Side-chain recognition between a minibinder and a PPC domain protein

A surface of exposed strands and charged loops poses a difficult chemical problem. Its polar groups are already well served by water, and a binder has to replace those interactions while burying whatever nonpolar surface lies between them. The site considered here, on a PPC domain-containing protein from Methanosarcinales, mixed aspartates, amides and hydroxyls with a few aromatic and aliphatic side chains. The binder had 74 residues. All structures and effects described came from structure prediction rather than measurement, and real binding may differ.

Target sequence, possibly one domain of the protein: MDYEAGSIGRVFVARIDHDEDLLDELVKLARSEEIKQAFFMLIGAVKNMQVVTGPKEDTVPPDPMWHSIAGACEILGIGNILWKDGDPSIHLHAALGKGGDVTVGCLRDSVDAYLTTEAIIFEISGIAGERVYDDMYGIARMVL

Starting binder sequence: VSVARENNRLAAKLLESGEMTDEELQDSRYAGLTDEERRKHNADGSGGSYNSPKFKKAMAEYAKTPEFQEYAAQ

The two are predicted to dock like this:
Amino acid sequence: MDYEAGSIGRVFVARIDHDEDLLDELVKLARSEEIKQAFFMLIGAVKNMQVVTGPKEDTVPPDPMWHSIAGACEILGIGNILWKDGDPSIHLHAALGKGGDVTVGCLRDSVDAYLTTEAIIFEISGIAGERVYDDMYGIARMVL
Amino acid sequence: VSVARENNRLAAKLLESGEMTDEELQDSRYAGLTDEERRKHNADGSGGSYNSPKFKKAMAEYAKTPEFQEYAAQ
């Protein structure tokens, strides 16, 4: 296990409005406020998603299973903000609820807010963690 | 406005209308990619390219709609 010890910095409370791309809005916020590392939580509703629902098999590098979701879902999301190659990198996993069914996975590409999505963001200070592509694992890893 | 967002909105419409299945959409993400290109798309969380002829034809028609034009003007 590699780790760094840090502290909670600024706290942001954000409302993401209908049909905004919440991944893009988080990137814009991280850039404008110069957030270098953060933890965040999301509640509300979302639509129009591509979800990685895990690997097809236990290979390294993994071959992801993709699942497309068209209609609106409830979201319980958690993620982090780091920087990769000089840009904010959002890593978001969520539980997506609809009609008693739940999809869990990594939200990629874009995510449209439906009516509203609310974000609570905790900046992490005193660490230097970033995302770096690791060809051995086939993922962008947190490097501490 | 990212290409990934436009692709995800069209993918959602095609899935709801029944014009494409989830499997067809996933196959379209990798159409025309080399193995190296596929691995890089998988690694960075990007959605791939949506290069199948069926998806490209649908995007060309979607780009003509008032809905797309209103969205793209943002």
């Amino acid at each position: 296990m590699d780790y760094e010890a840090g502290s909670i910095g600024r706290v942001f409370v954000a409302r993401i409005d209908h049909d905004e791309d919440l991944l893009d809005e988080l990137v814009k916020l991280a850039r404008s406020e110069e957030i270098k590392q953060a933890f965040f939580m999301l509640i509300g509703a979302v639509k129009n998603m591509q979800v990685v629902t895990g690997p097809k098999e236990d290979t390294v590098p993994p071959d992801p299973m993709w699942h497309s979701i068209a209609g609106a879902c409830e979201i319980l999301g958690i993620g982090n903000i780091l920087w990769k190659d000089g840009d904010p990198s959002i890593h978001l996993h969520a539980a997506l609820g609809k009609g008693g069914d739940v999809t869990v996975g990594c939200l990629r590409d874009s995510v449209d807010a439906y009516l509203t999505t609310e974000a609570i963001i905790f900046e992490i200070s005193g660490i230097a963690g970033e995302r770096v592509y690791d060809d051995m694992y086939g993922i962008a890893r947190m490097v501490l | 406005v990212s290409v990934a967002r436009e692709n995800n909105r069209l993918a959602a419409k095609l899935l709801e209308s029944g014009e494409m299945t989830d499997e067809e959409l996933q196959d379209s993400r990798y159409a025309g990619l080399t193995d190296e290109e596929r691995r890089k798309h998988n690694a960075d969380g990007s959605g791939g390219s949506y290069n199948s002829p069926k998806f490209k034809k649908a995007m060309a028609e979607y780009a003509k709609t008032p809905e797309f034009q209103e969205y793209a003007a943002q």

In the starting model, the binder's first helix lay against the target's Asp21, Asn48, Ala70, Ser110 and Asp112. Its second helix met the target's Trp66 to Ser68 strand, and its third helix and following loop reached the target's Pro64, Arg108, Asp109 and Tyr133. Each variant was compared with the parent sequence, meaning the best design up to that point. All mutations were in the binder.

Q26L+N42F was predicted to weaken binding. In the parent sequence, Gln26 rested on the target's Trp66, while Asn42 lay against the target's Pro64 and made a backbone hydrogen bond to its Arg108. Nonpolar replacements might seem suited to a tryptophan and a proline, but the variant could not be placed reliably, so neither mutation could be singled out. Both were discarded.

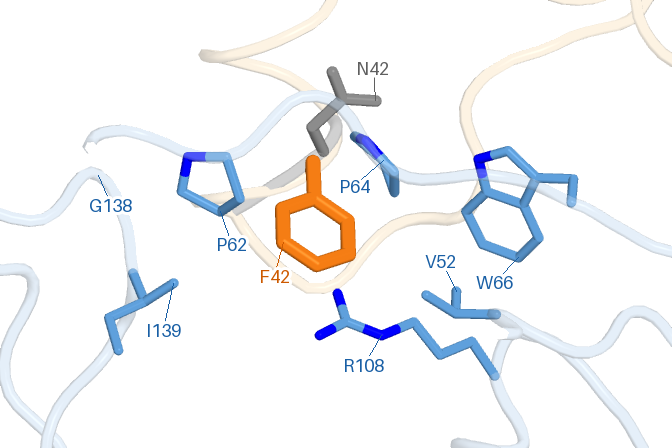
N42F near the target's Pro64, Trp66 and Arg108, with the old side chain gray, the new one orange and target residues blue. These views use one predicted model apiece and draw its polar contacts as dashes; the discussion ignores those that don't recur across predictions.

G45L+S46N was predicted to strengthen binding. The binder's loop residues Gly45 and Ser46 had only grazed the target. Leu45 now packed against the target's His91, Arg108 and Arg131, and Asn46 lay on its Ser89 and Ile90, hydrogen bonding to the Ile90 backbone. An arginine's hydrocarbon stem can cradle a leucine, and an amide can pair with exposed backbone, so either mutation may have contributed. The third helix also gained contacts with the target's Pro61, Tyr133 and Ile139. This variant became the parent sequence.

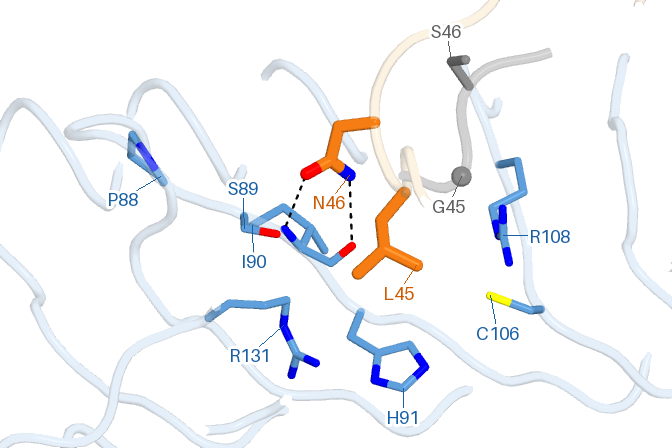
G45L+S46N beside the target's Ser89, Ile90, His91, Arg108 and Arg131.

With R5Y+L15D, predicted binding was greatly reduced, and the pair was dropped. Arg5 had formed a salt bridge with the target's Asp112 and a hydrogen bond to the backbone of its Asp19, while Leu15 had covered the target's Ser68. No dependable arrangement emerged for the variant. Removing a positive charge and adding a negative one plausibly suited this acidic region poorly.

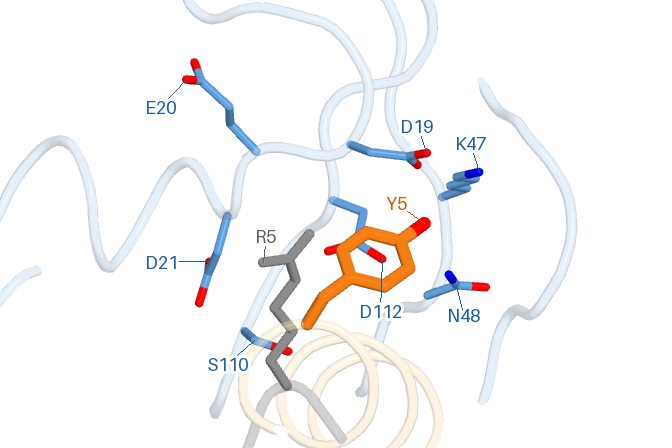
R5Y, overlaid on the earlier pose, near the target's Asp19, Asp21 and Asp112.

R29W+N42Q was predicted to diminish binding sharply. Arg29 had lain across the target's Gln50 and Trp66 and formed a salt bridge with its Asp109, an ion pair that tryptophan cannot make. Glutamine kept the amide of Asn42 but lengthened the side chain next to the target's Pro64. The variant's position was too uncertain to separate these effects, and the parent sequence stood.

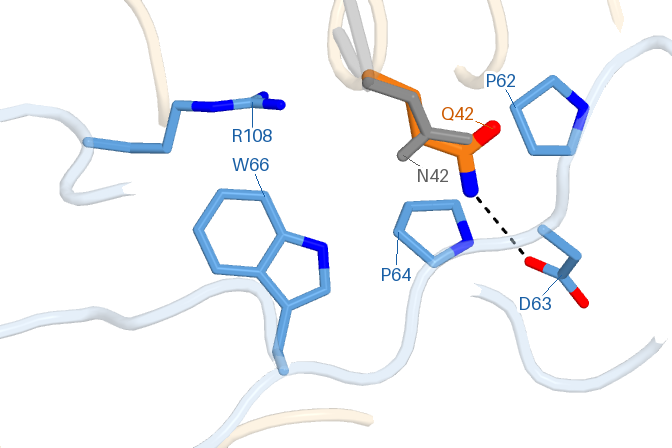
N42Q beside the target's Pro64, Trp66 and Arg108.

For S2D+D35P, predicted binding was improved, and both mutations were carried forward. Ser2 had only brushed the target's Asp21, whereas Asp2 pressed against the target's Asp21 and Asp24 despite their like charge. Position 35 made no lasting contact with either residue in place. The binder's Ala4 gained a backbone hydrogen bond to the target's Ser110, while its Gln26 lost one to the target's Trp66 backbone. These contacts did not explain the gain. Aspartate and proline both suit the start of a helix, so the benefit may have been internal to the binder.

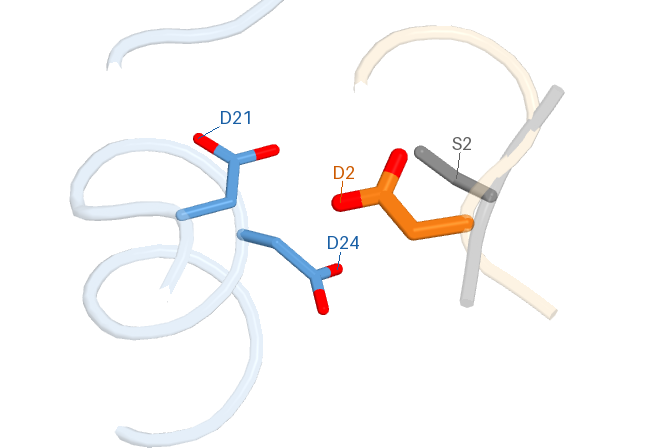
S2D next to the target's Asp21 and Asp24.

D2E+D22E+L25K+D44Y was predicted to weaken binding greatly and was not kept. Asp22 had hydrogen bonded to the target's His67 and Ser68, including the Ser68 backbone, and a longer glutamate might have overshot those partners. Asp2 had adjoined the target's aspartates, while Leu25 and Asp44 had only skimmed the target's Ser68 and Arg108, respectively. With four mutations and no reliable placement, the cause remained open.

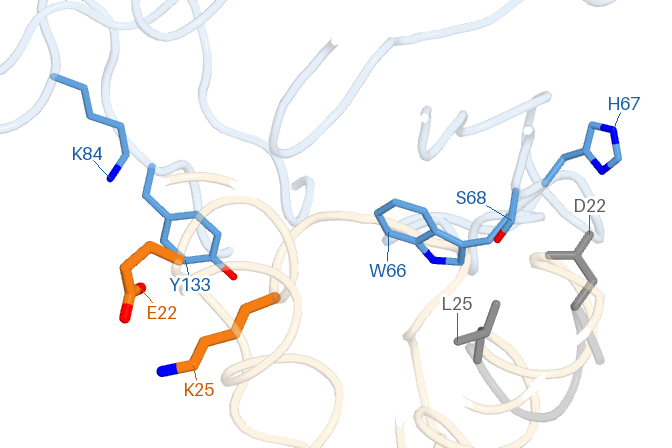
D22E+L25K, overlaid on the earlier pose, near the target's Trp66, His67 and Ser68.

L25A+K40I was predicted to diminish binding severely. Leu25 had made little contact with the target, but Lys40 had rested on the target's Tyr133, and the variant found no convincing position. Alanine may have removed packing within the binder, or the short, branched isoleucine may have served the ring less well than a flexible lysine. Neither was retained.

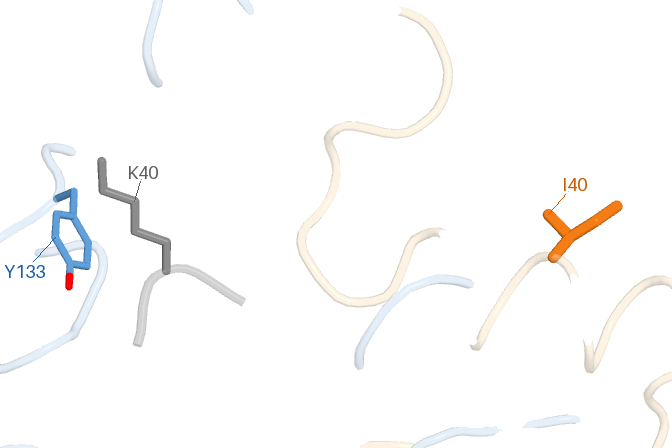
K40I, overlaid on the earlier pose, beside the target's Tyr133.

R5H+R39L+Y50F+Y71L was predicted to boost binding. Like the arginine before it, His5 packed on the target's Asp21, and it also hydrogen bonded to the target's Asp112. Leu39 kept its predecessor's contact with the target's Pro61 while giving up a salt bridge to Asp135. Phe50 packed on the target's Gln50, to which Tyr50 had hydrogen bonded, and position 71 lost a faint touch on the target's Asp19. The binder's Gln26 and Arg29 gained hydrogen bonds to the target's Trp66 backbone and Gln50, respectively. No single mutation could be credited, and all four entered the parent sequence.

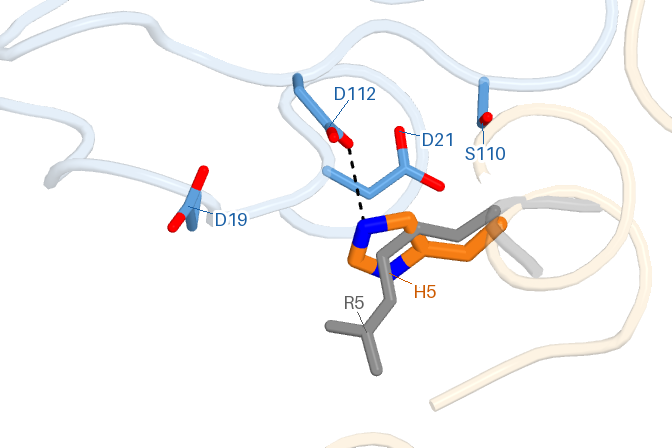
R5H among the target's Asp19, Asp21, Ser110 and Asp112.

E6L+M59L was predicted to strengthen binding and was also adopted. Neither position, in the first and fourth helices, touched the target consistently before or after mutation, so the interface offered no explanation. Leucine favors helices and may have steadied the binder's own fold.

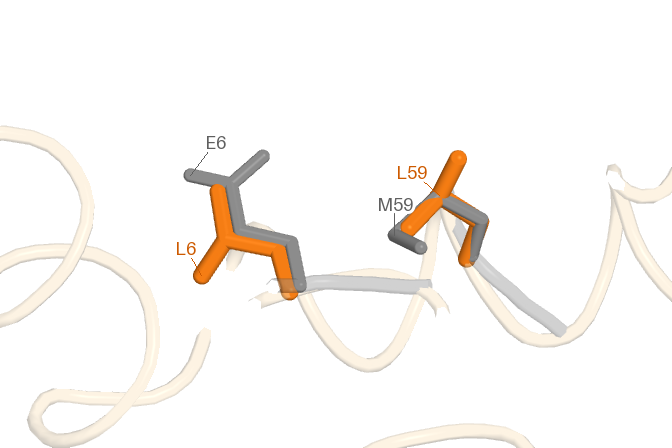
E6L+M59L, with no target residue close enough to be drawn.

With R29D alone, predicted binding was drastically reduced. Arg29 had hydrogen bonded to the target's Gln50, packed on Gln50 and Trp66, and paired with the target's Asp109. The variant had no trustworthy placement. Aspartate was probably too short to cover the tryptophan, and it would face a like charge where arginine had found an opposite one. Arg29 stayed.

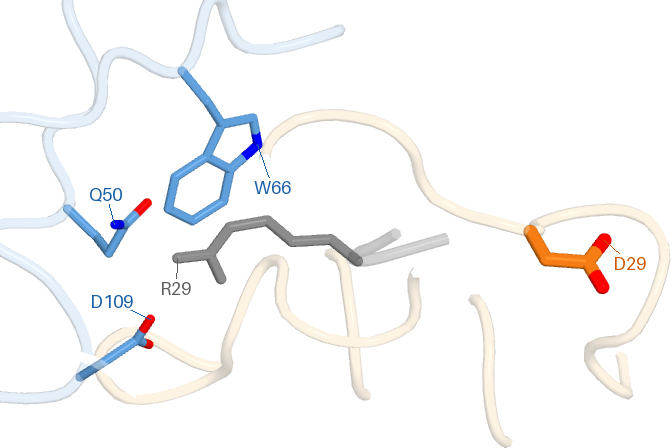
R29D, overlaid on the earlier pose, near the target's Gln50, Trp66 and Asp109.

A11I+L25Y was predicted to weaken binding substantially. Ile11, like the alanine, hardly met the target. Tyr25 made far more contact than leucine had, packing on the target's Gln50, Trp66 and Ser68 and hydrogen bonding to Gln50. However, the binder's Asp22 lost its hold on the target's His67, its Leu15 left the target's Ser68, and its Arg9 came near the target's like-charged Lys47. The added bulk seemed to win new contacts at the expense of established ones, and the variant was set aside.

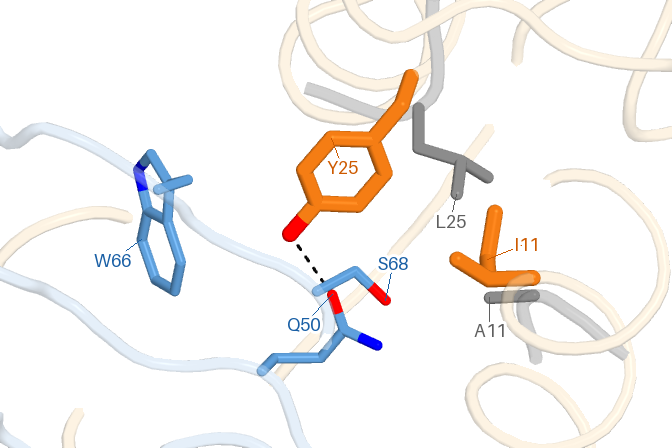
A11I+L25Y facing the target's Gln50, Trp66 and Ser68.

For N8Y+Q26I+L45Y+N46Y, predicted binding was greatly reduced. The mutations removed the Asn8 hydrogen bonds to the target's Ser110 and the Asn46 bond to its Ile90 backbone. They also replaced Gln26, on the target's Trp66, and Leu45, among the target's His91, Arg108 and Arg131. Three tyrosines may have been too large for places occupied by compact residues, although the variant could not be positioned well enough to tell. None was kept.

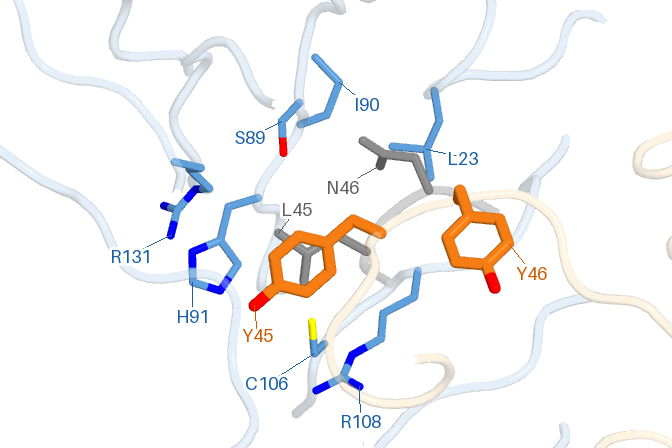
L45Y+N46Y near the target's Ser89, Ile90, His91, Arg108 and Arg131.

R9V+N46D was predicted to diminish binding strongly. Arg9 had formed salt bridges with the target's Asp19 and Asp112 and a hydrogen bond to the Asp19 backbone, whereas valine scarcely reached the surface. Asp46 left the target's Ser89 and Ile90 and only grazed its Arg108 and Asp109. Aspartate matches asparagine in size but lacks its side-chain hydrogen-bond donor, which may explain that departure. Either loss could have been costly, and the parent sequence was retained.

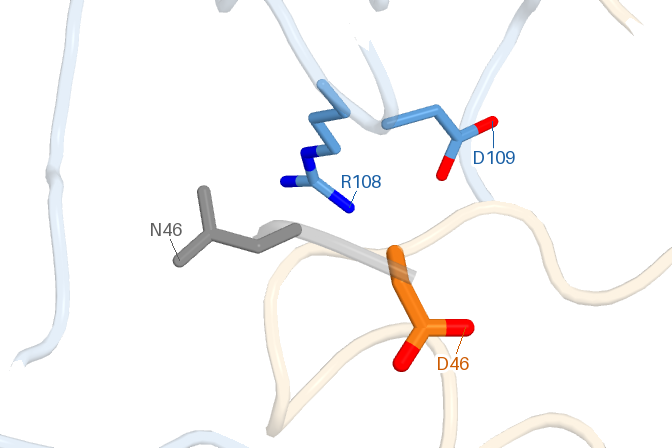
N46D near the target's Arg108 and Asp109, with the old binder laid onto the new pose.

R29Y was predicted to weaken binding markedly. Tyrosine still packed on the target's Gln50 and Trp66, but it offered Asp109 a neutral hydrogen bond in place of the salt bridge and made no hydrogen bond to Gln50. The binder's Asn46 also lost its packing on the target's Ser89 and Ile90. Together with the tryptophan and aspartate variants, this suggested that position 29 needed arginine's positive charge as well as its reach. The mutation was rejected.

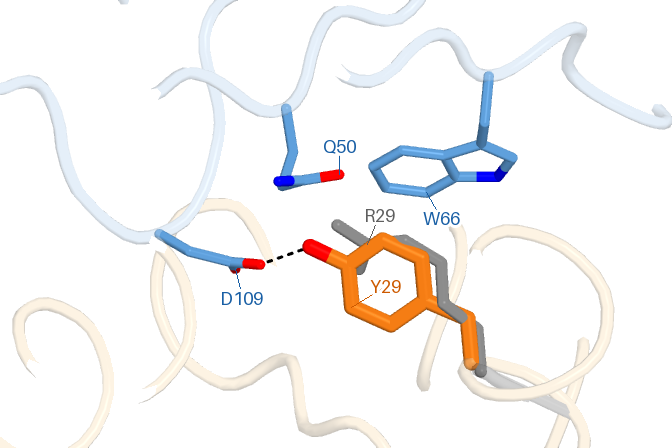
R29Y beside the target's Gln50, Trp66 and Asp109.

With H5F, predicted binding was sharply reduced. His5 had hydrogen bonded to the target's Asp112 and the backbone of its Asp19, whereas phenylalanine merely lay against the target's Asp21 and Asp112. The binder's neighboring Arg9 also lost its packing and backbone hydrogen bond at Asp19. A nonpolar ring probably shielded the carboxylates from water without compensation, which arginine and histidine could both provide. The earlier tyrosine had a donor too, but it was bulky and came with L15D. His5 was kept.

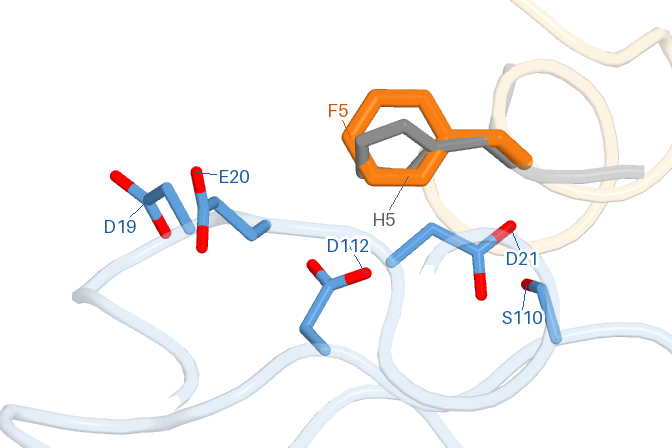
H5F among the target's Asp19, Asp21 and Asp112.

A12R+L25K+L39M+F50I was predicted to diminish binding greatly and was discarded. Ala12 had sat against the target's Asn48 and Ala70, Leu39 against its Pro61 and Phe50 against its Gln50, with Leu25 at the margin. No credible complex emerged. Burying a charge at position 12 may have been costly, but every variant that replaced Leu25 had also fared badly, always alongside other mutations.

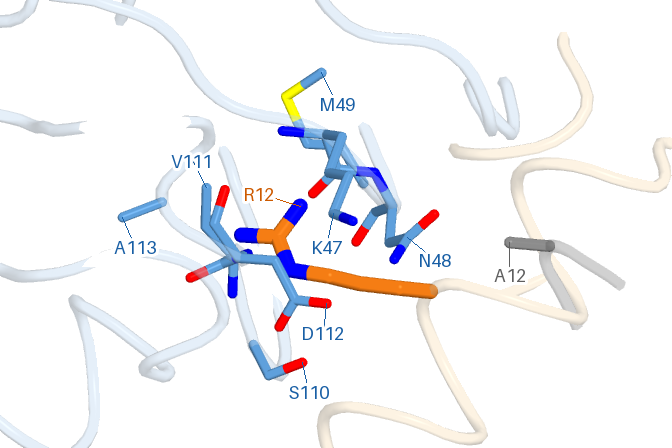
A12R, overlaid on the earlier pose, near the target's Lys47, Asn48 and Met49.

A12M was predicted to boost binding. Methionine kept alanine's contacts with the target's Asn48 and Ala70 and extended them to Met49, Gln50 and Ile69. The binder's Asn8 gained hydrogen bonds to the target's Gln50 and Asn48 backbone, although its His5 and Arg9 each lost a contact with the target's Asp19, and its Leu15 left the target's Ser68. A flexible, uncharged side chain apparently filled space across these strands that alanine had left open, without the charge arginine would bring. This variant became the parent sequence.

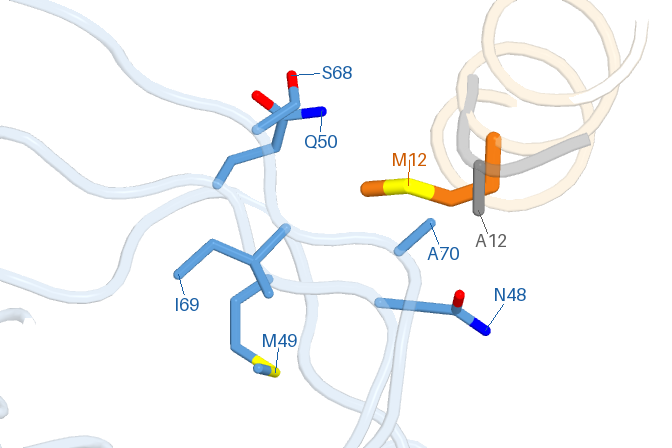
A12M against the target's Asn48, Met49, Gln50, Ile69 and Ala70.

For R38V+G48L, predicted binding was greatly reduced. Position 38 had no persistent target contact before or after, and Leu48 only brushed the target's Asp109, as glycine had. The binder's Asn8 exchanged a hydrogen bond to the target's Ser110 for packing, and its Asp44 gained a backbone hydrogen bond to the target's Arg108. Such small shifts hardly explained the loss. Valine may have destabilized the third helix, or the loop may have needed glycine's flexibility. Neither mutation was carried forward.

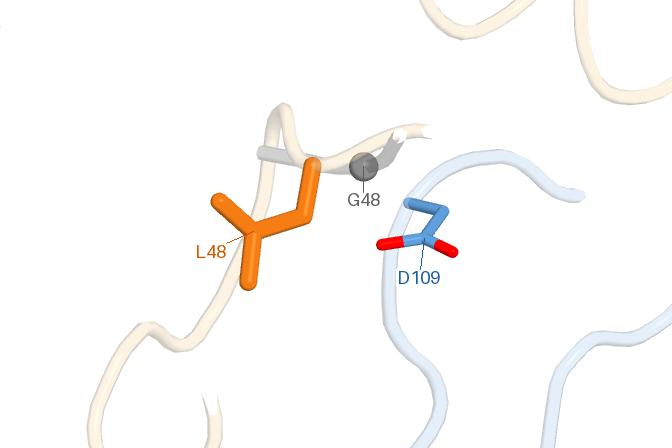
G48L beside the target's Asp109.

The best design overall was the A12M variant, which differed from the start by S2D+R5H+E6L+A12M+D35P+R39L+G45L+S46N+Y50F+M59L+Y71L. Its predicted binding was greatly improved over the starting design, and its interface was modelled with confidence.

Final binder sequence: VDVAHLNNRLAMKLLESGEMTDEELQDSRYAGLTPEERLKHNADLNGGSFNSPKFKKALAEYAKTPEFQELAAQ

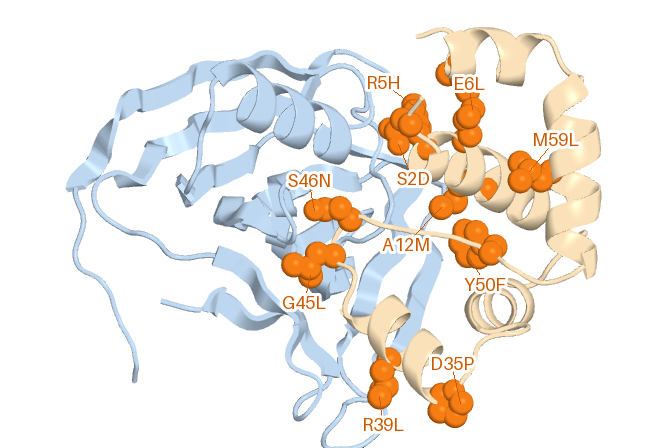
The final complex, with the target pale blue, the binder pale orange and the side chains that differ from the start as orange spheres.

The predictions favored a binder that met this target's acidic loops with hydrogen-bond donors and positive charge. Single mutations supported histidine over phenylalanine at position 5, beside the target's Asp112, and arginine at position 29, spanning the target's Gln50, Trp66 and Asp109. They also supported flexible, nonpolar methionine at position 12, across the target's Asn48 to Gln50, Ile69 and Ala70.

Combined mutations gave less direct support to the binder's Arg9, paired with the target's Asp19 and Asp112, and to its Leu45, among the target's His91, Arg108 and Arg131. The same held for short polar residues that bonded to the target's backbone: Asn8 at the target's Ser110, Asp22 at its Ser68 and Asn46 at its Ile90. The binder's Gln26, Asn42 and Leu25 were best left in place on similar evidence. The predictions disfavored replacing the donors at positions 5, 9 and 29 with nonpolar or acidic groups, crowding compact contacts with aromatic rings, and assuming that a residue with little target contact was free to change.